Mutating an antibody Fv against ribosomal protein uS19

The target was small ribosomal subunit protein uS19 from Brachyspira hyodysenteriae: MSRSIKKGPFVDKNLFKKIQAGDNKHQIKTYSRASTIIPEMIGFTINVHNGKTFVAVYIQENMIGHKLGEFAPTRKFISHAGAAKVGKK

The starting Fv, with its heavy and light chains each numbered sequentially, was: VH: EVQLVESGGGLVQPGGSLRLSCAASGFDFSKNTMNWVRQAPGKGLEWVGEIKSVNRGSTTHYAESVKGRFTISRDDSKNSLYLQMNSLKTEDTAVYYCARKYTYLDDGHYFYSYLDPWGQGTTVTVSS VL: DIVMTQTPLSLSVTPGQPASISCKSSQSLTVGDVMTFLNWVLQKPGQSPQRLIYEVSNRASGVPDRFSGSGSGTDFTLKISRVEAEDVGVYYCMQSLRGYTFGQGTKLEIK

Backbone model:
Amino acid sequence: MSRSIKKGPFVDKNLFKKIQAGDNKHQIKTYSRASTIIPEMIGFTINVHNGKTFVAVYIQENMIGHKLGEFAPTRKFISHAGAAKVGKK
Amino acid sequence: EVQLVESGGGLVQPGGSLRLSCAASGFDFSKNTMNWVRQAPGKGLEWVGEIKSVNRGSTTHYAESVKGRFTISRDDSKNSLYLQMNSLKTEDTAVYYCARKYTYLDDGHYFYSYLDPWGQGTTVTVSS
Amino acid sequence: DIVMTQTPLSLSVTPGQPASISCKSSQSLTVGDVMTFLNWVLQKPGQSPQRLIYEVSNRASGVPDRFSGSGSGTDFTLKISRVEAEDVGVYYCMQSLRGYTFGQGTKLEIK
Repeated sequence: MSRSIKKGPFVDKNLFKKIQAGDNKHQIKTYSRASTIIPEMIGFTINVHNGKTFVAVYIQENMIGHKLGEFAPTRKFISHAGAAKVGKK
Repeated sequence: EVQLVESGGGLVQPGGSLRLSCAASGFDFSKNTMNWVRQAPGKGLEWVGEIKSVNRGSTTHYAESVKGRFTISRDDSKNSLYLQMNSLKTEDTAVYYCARKYTYLDDGHYFYSYLDPWGQGTTVTVSS
Repeated sequence: DIVMTQTPLSLSVTPGQPASISCKSSQSLTVGDVMTFLNWVLQKPGQSPQRLIYEVSNRASGVPDRFSGSGSGTDFTLKISRVEAEDVGVYYCMQSLRGYTFGQGTKLEIK
């Protein structure tokens, strides 16, 4: 490699497309826990999968730069796994 | 081709009003946040304000220096951005630019753009 | 408000020589260690502003590779490895983390 180009943070392309559409009347769902929270997401409620269910995450300015999965923890559901089996799957 | 063309500048007395327009073409105007930026004679660039897309409530934000006097609006059916300037002061003398906030993904990586493109500007002179 | 401070405010350069412009922000423009909201804008004589560098170091389309940007946090630099006559104009750094704030500008002239 004679040259490298710096890359921006990762965002799932389907999620980005939904955010760019700007239709906040529709529930936005994503499996992309690794997507970085970007300024365009502020004010959206994004439903992020935690391995069992979708967790509603309201995006605020102080969340920019963090990953979506940080706000949809698996530990809460994992620690109640026996009780959570009553819910659904 | 993406283009922004400002119009409506002119000479106005202090305390007067003026309405600027910005005609957009070559992109989906209704889905983009739009901005006004000004440049006083011999001075640097100063952000004036923004208006978000209709799907984000067309919410506006203003620089403190113009808050309460300037109003940004948009008409998506005409691909047009507006700046209503009231209670004009001599300090408002400037070239006024419209500019688009542009962002994109490249190979799954987010790149926010800045203000791109910019229009050619329209001149407002506030003078007795 | 995030204050952007450029140095120098004026630069006179012999063609073919390098140029360097510093930009400092009053607070970090890097968020989550992954996004840095620092950009460079060029205004050539008699023209409207145009994008030059985005996200610290990425050249806009059509910008020659003699332009490079670097920095992090609060300290940023724009370099031109070999100044040419077409590079004359005013260079602004701009933060886009909270609204938009421009530096004062650095006027580049040919000696």

All structures and binding effects described here were predicted by computation, not measured at the bench.

Our model estimated that light Ser57Ala, in CDR-L2, did not appreciably change binding. The serine had only grazed target Lys6 and the alanine made no steady contact, so there was apparently little to lose. The starting Fv remained the parent.

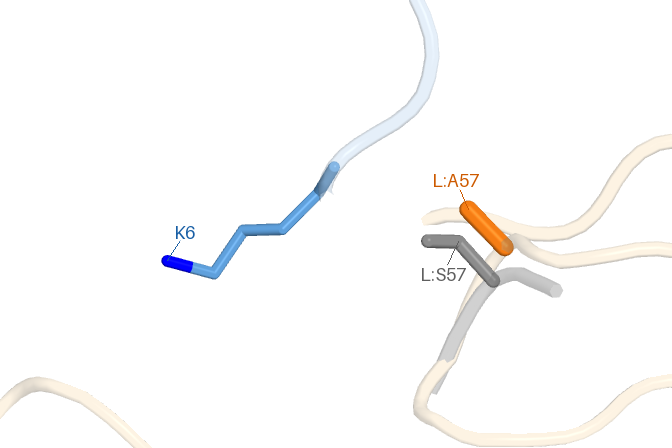
Light Ser57Ala beside target Lys6, with the old side chain in gray, the new one in orange and the target in blue. Throughout, dashed lines are the polar contacts of just the one model drawn; only those that persist from model to model count as bonds in the text.

The heavy Tyr110Phe mutant, in CDR-H3, was compared with the parent, and its predicted binding was judged about equivalent. The tyrosine had lain against target Pro9, Val11, Phe16 and Ile38 through Glu40, hydrogen bonding to Glu40. Lacking the hydroxyl, phenylalanine settled against target Lys7, Gly8 and Phe10. Heavy Lys101 gained a salt bridge to target Glu40, which may have offset the losses. The mutation was not kept.

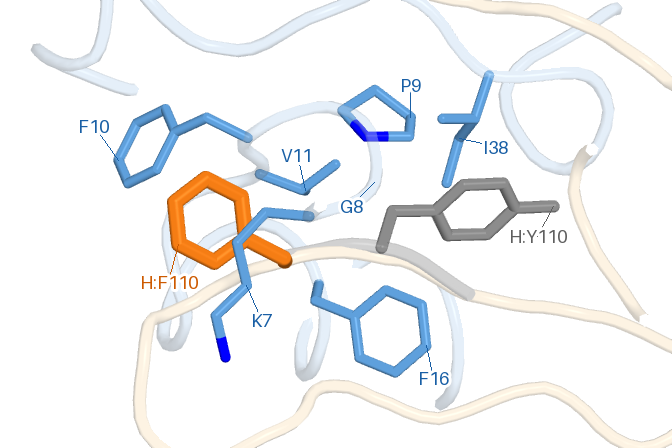
Heavy Tyr110Phe with target Lys7 through Val11, Phe16 and Ile38.

Heavy Thr103Lys + light Gly32Ala + light Phe37Val was predicted to leave the Fv less able to bind. In the parent, heavy Thr103 in CDR-H3 hydrogen bonded to target Glu40, while in CDR-L1 light Gly32 skimmed target Ile64 and Gly65 and light Phe37 rested on target Pro39. The mutant could not be placed reliably, and no single mutation could be blamed. All three were dropped.

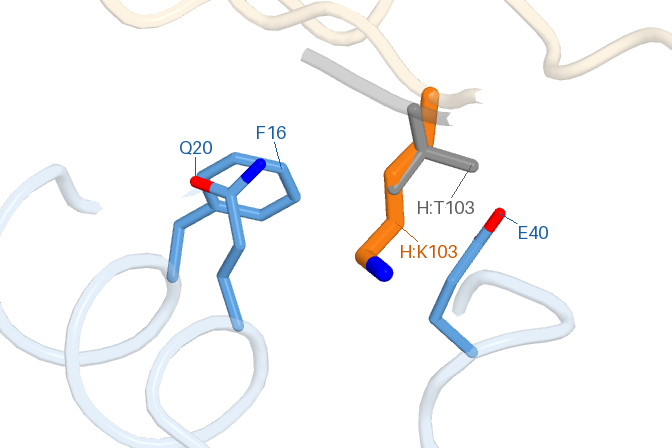
Heavy Thr103Lys with target Phe16, Gln20 and Glu40.

With heavy Leu105Val in CDR-H3, binding was expected to be poorer. Leucine had reached target Val11, Lys13 and Phe16. The mutant gave no trustworthy pose, but the shorter, beta-branched valine plausibly could not span that largely nonpolar patch. Leucine stayed.

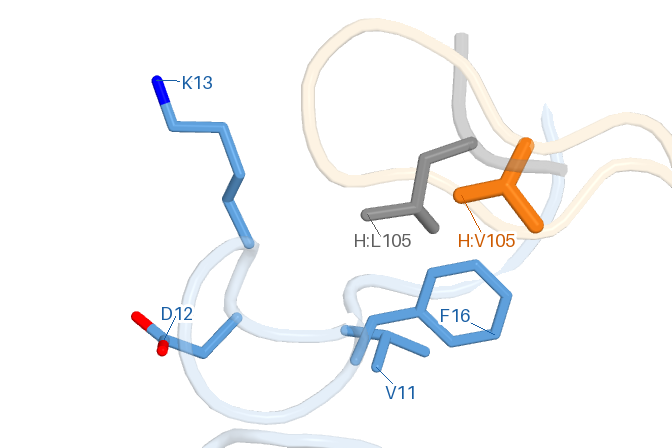
Heavy Leu105Val with target Val11, Asp12, Lys13 and Phe16.

In the heavy Thr103Val mutant, modelled binding was stronger than in the parent. Valine, nearly the same shape as threonine, gave up the hydrogen bond to target Glu40 but still leaned on it, and heavy Lys101 formed a salt bridge with that glutamate. Replacing the hydroxyl with a methyl may have freed the carboxylate for a charged partner. This mutant became the parent.

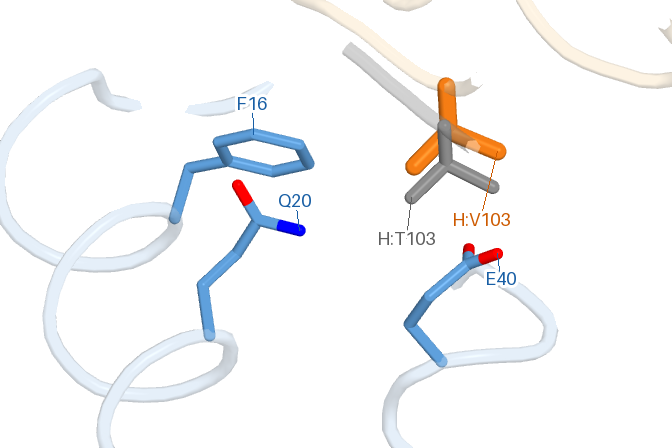
Heavy Thr103Val with target Phe16, Gln20 and Glu40.

Once heavy Arg56Trp was introduced in CDR-H2, binding was expected to fall sharply. The arginine had lain against target Phe44, and no dependable pose emerged with tryptophan. A rigid indole may not have fitted where a flexible, charged chain did, even beside an aromatic residue. Arginine was retained.

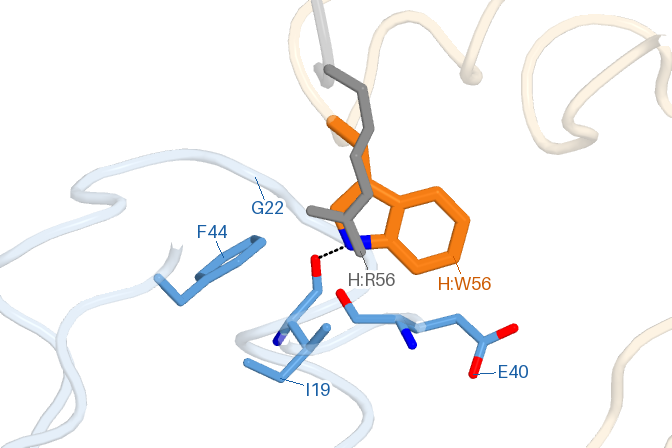
Heavy Arg56Trp with target Ile19, Gly22, Glu40 and Phe44.

Our model estimated that heavy Val103Gln diminished binding. Glutamine restored a hydrogen bond to target Glu40, but the loop's other contacts were reshuffled. Alongside some gains, heavy His109 lost its bond to the target Gly8 backbone and heavy Tyr110 its packing against target Pro9. A compact nonpolar side chain seemed to suit this position better than a hydrogen bond donor, and valine stayed.

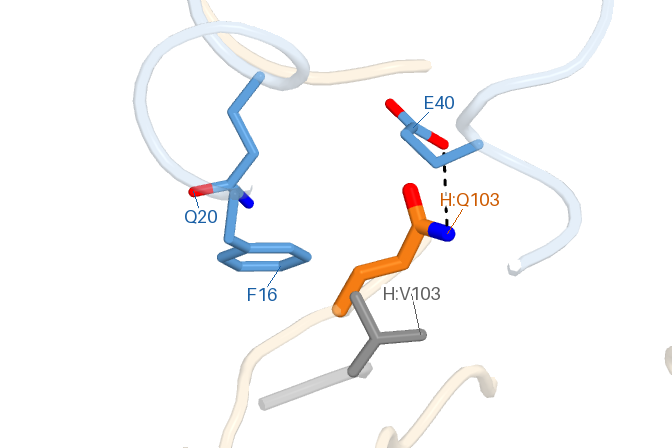
Heavy Val103Gln with target Phe16, Gln20 and Glu40.

The light Gly32Arg mutant was set against the parent, and its predicted binding was judged far better. Glycine had hardly reached target Ile64 and Gly65, whereas arginine lay along Gly65 and His66 and hydrogen bonded to His66. A long side chain with a polar tip probably engaged a stretch of target loop that glycine could not, outweighing the lost contact between light Met35 and target Ile64. The mutation was carried forward.

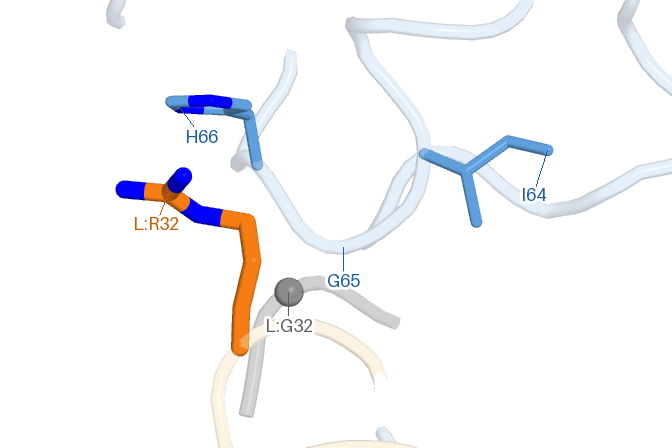
Light Gly32Arg with target Ile64, Gly65 and His66.

Heavy Tyr104Phe, in CDR-H3, was predicted to leave the Fv less able to bind. Either ring only brushed target Phe16, and the one other change was a new contact between heavy Lys31 and target Ala21. The contacts did not explain the loss. Tyrosine was kept.

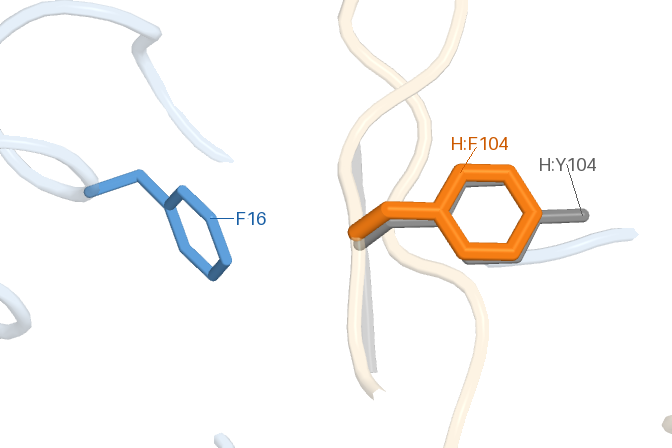
Heavy Tyr104Phe with target Phe16.

With light Asn58Gln in CDR-L2, binding was expected to be much poorer. Both amides hydrogen bonded to the backbone of target Lys6, but glutamine lost the packing against Ile5. Heavy Tyr110 also came off target Pro39, although heavy Val103 and light Met35 gained contacts. The extra methylene may have spoiled a close fit, and the parent was unchanged.

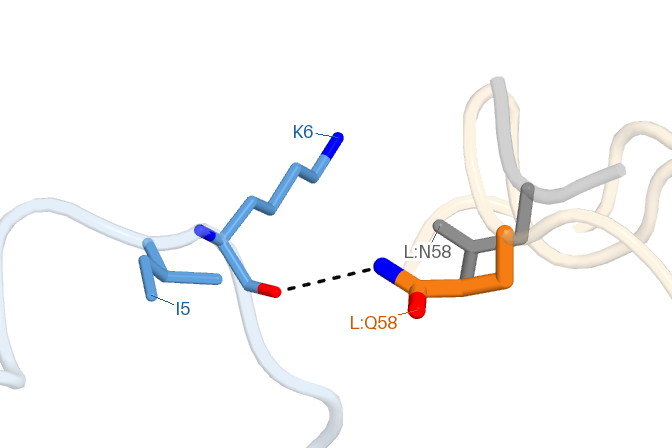
Light Asn58Gln with target Ile5 and Lys6.

In the heavy His109Asn mutant, computed binding was stronger than in the parent. This CDR-H3 histidine had sat on target Lys7 and Gly8, bonding to the Gly8 backbone. Asparagine instead met target Phe10 and took over from heavy Gly108 the main-chain hydrogen bond with target Val11. Heavy Tyr110 gave up its main-chain bond to target Pro9 and gained contact with Gly8 and Phe10. The loop appeared to have slipped by one residue into a more favorable register, and this became the parent.

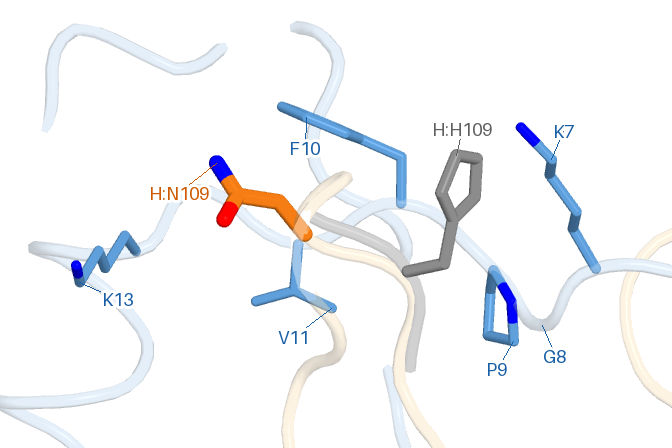
Heavy His109Asn with target Lys7 through Val11 and Lys13.

Once light Arg98Lys was made in CDR-L3, binding was expected to stay about level. The arginine was only marginally in touch with target Glu61 in this parent, and lysine found no lasting partner, suggesting that the position contributed little. The mutation was not adopted.

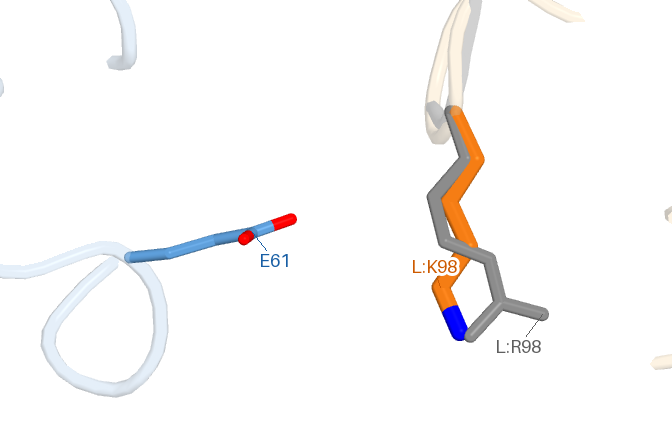
Light Arg98Lys with target Glu61.

Our model estimated that light Phe37Leu left binding essentially unchanged. The smaller leucine lost the ring's contact with target Pro39, and light Met35 came away from target Ile38. New hydrogen bonds from light Arg32 to the backbone of target Asn62 and Ile64 may have compensated. Phenylalanine stayed.

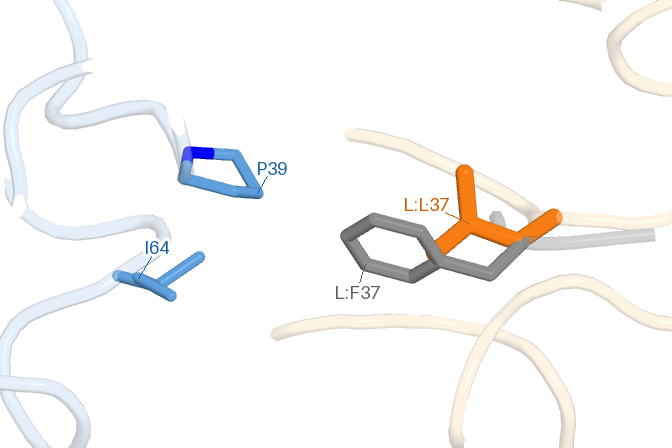
Light Phe37Leu with target Pro39 and Ile64.

The heavy Asn109Tyr mutant was compared with the parent, and its predicted binding was judged far worse. Tyrosine spread over target Lys7, Gly8 and Phe10, and the pose shifted. The main-chain bonds to target Val11 and Pro9 reverted to heavy Gly108 and Tyr110, while heavy Arg56 lost its bond to the target Pro39 backbone and heavy Val103 left target Phe16. Like histidine, this ring seemed to favor the earlier register. Asparagine was retained.

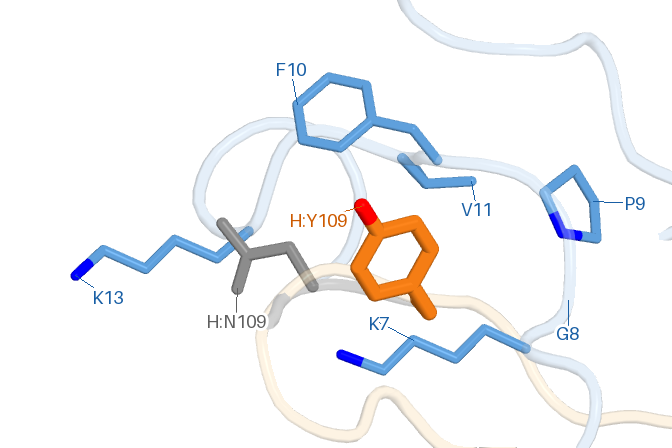
Heavy Asn109Tyr with target Lys7 through Val11 and Lys13.

Heavy Asn55Ala + heavy Tyr110Arg + heavy Phe111Tyr was predicted to leave the Fv better able to bind. In CDR-H2, alanine gave up the asparagine's hydrogen bond to the target Ala21 backbone and made only glancing contacts. Heavy Arg110 stayed on target Lys7, Gly8 and Phe10, losing Pro9 but adding a bond to the Gly8 backbone. Heavy Phe111 had by now occupied the site between target Pro9, Ile38 and Glu40. Tyrosine there kept the main-chain bond to Pro9, traded target Phe16 for Pro39 and hydrogen bonded to Glu40, much as heavy Tyr110 had at the start. The new bonds plausibly helped, but no mutation was tested alone. All three were carried forward.

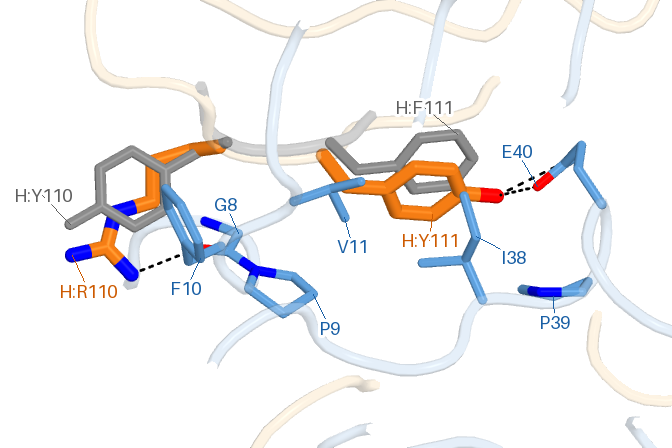
Heavy Phe111Tyr + heavy Tyr110Arg with target Gly8 through Val11 and Ile38 through Glu40.

With heavy Ala55Asn + heavy Arg56Lys + heavy Arg110Tyr, binding was expected to be poorer. The asparagine bonded to the target Gln20 backbone. Lysine bonded to the backbone of target Glu40 and touched Phe44, where arginine had bonded to the Pro39 backbone and leaned on Glu40. The tyrosine regained target Pro9 but lost the bond to Gly8. Losing either arginine may have mattered, though the three effects could not be separated. The parent stood.

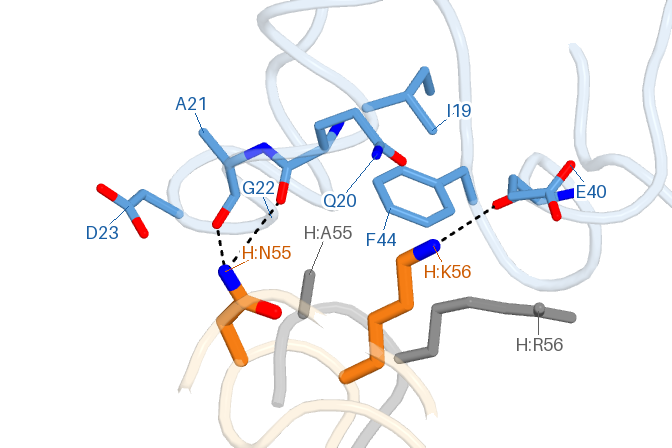
Heavy Ala55Asn + heavy Arg56Lys with target Ile19 through Asp23, Glu40 and Phe44.

In the light Val31Leu mutant, in CDR-L1, modelled binding was about as strong as in the parent. Both aliphatic side chains rested on target Ile64. Elsewhere, light Arg32 and Asn58 gained bonds to the target backbone while light Asp33, Met35 and Phe37 lost contacts, apparently an even trade. Valine was kept.

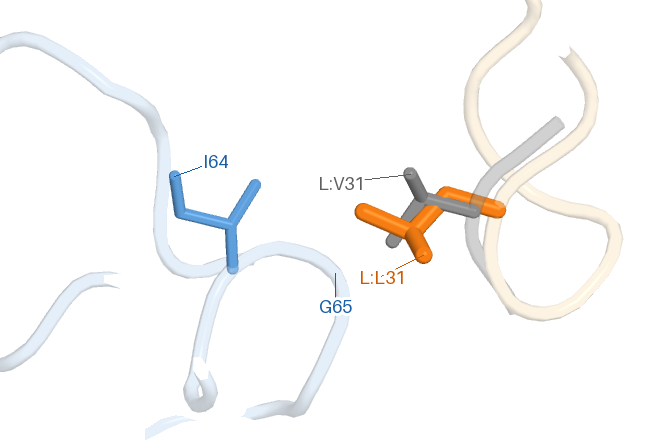
Light Val31Leu with target Ile64 and Gly65.

Once light Ser57Tyr was introduced, binding was expected to stay roughly level. Tyrosine covered target Ser4, Ile5 and Lys6, a stretch that serine had scarcely reached, but the backbone of light Asp33 lost its hydrogen bond to target Lys6. Extra packing on this possibly mobile end of the target seemed to bring no net gain, and the mutation was not kept.

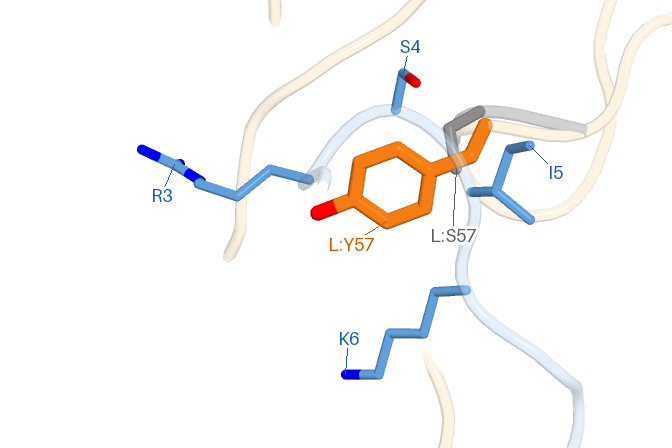
Light Ser57Tyr with target Arg3, Ser4, Ile5 and Lys6.

The best design carried heavy Asn55Ala + Thr103Val + His109Asn + Tyr110Arg + Phe111Tyr together with light Gly32Arg, and was predicted to bind far better than the starting Fv. Its sequence was: VH: EVQLVESGGGLVQPGGSLRLSCAASGFDFSKNTMNWVRQAPGKGLEWVGEIKSVARGSTTHYAESVKGRFTISRDDSKNSLYLQMNSLKTEDTAVYYCARKYVYLDDGNRYYSYLDPWGQGTTVTVSS VL: DIVMTQTPLSLSVTPGQPASISCKSSQSLTVRDVMTFLNWVLQKPGQSPQRLIYEVSNRASGVPDRFSGSGSGTDFTLKISRVEAEDVGVYYCMQSLRGYTFGQGTKLEIK

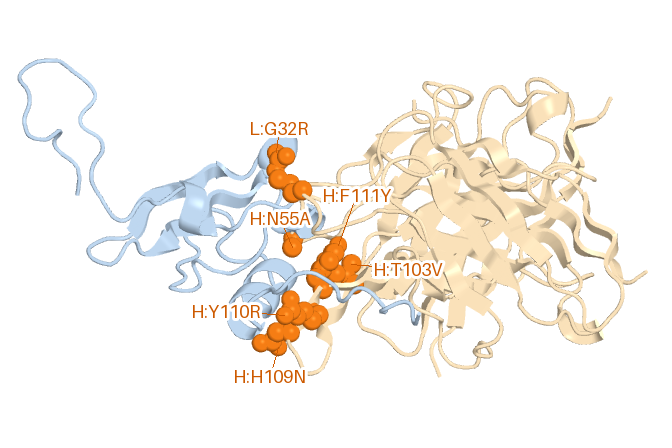
The final complex, with the target in pale blue, the Fv in pale orange and the side chains that differ from the start as orange spheres.

Overall, the predictions favored an interface carried by CDR-H3, running along target Lys7 through Val11 and reaching Phe16 and Ile38 through Glu40. On the heavy chain, that meant a compact nonpolar residue at 103, leucine's reach at 105, tyrosine at 104 and a small amide at 109, whose main chain paired with target Val11. Heavy Arg110 and Tyr111, favored as a set with Ala55, supplied hydrogen bonds to target Gly8 and Glu40, and heavy Lys101 and Arg56 completed the surroundings of that glutamate. On the light chain, the large predicted gain came from arginine at 32 reaching target His66, with nonpolar neighbors covering target Pro9, Pro39 and Ile64.

The predictions went most strongly against tryptophan at heavy 56, tyrosine at heavy 109 and the longer amide at light 58, and also against glutamine at heavy 103, phenylalanine at heavy 104 and valine at heavy 105. The single substitutions tried at light 31, 37, 57 and 98 made little predicted difference.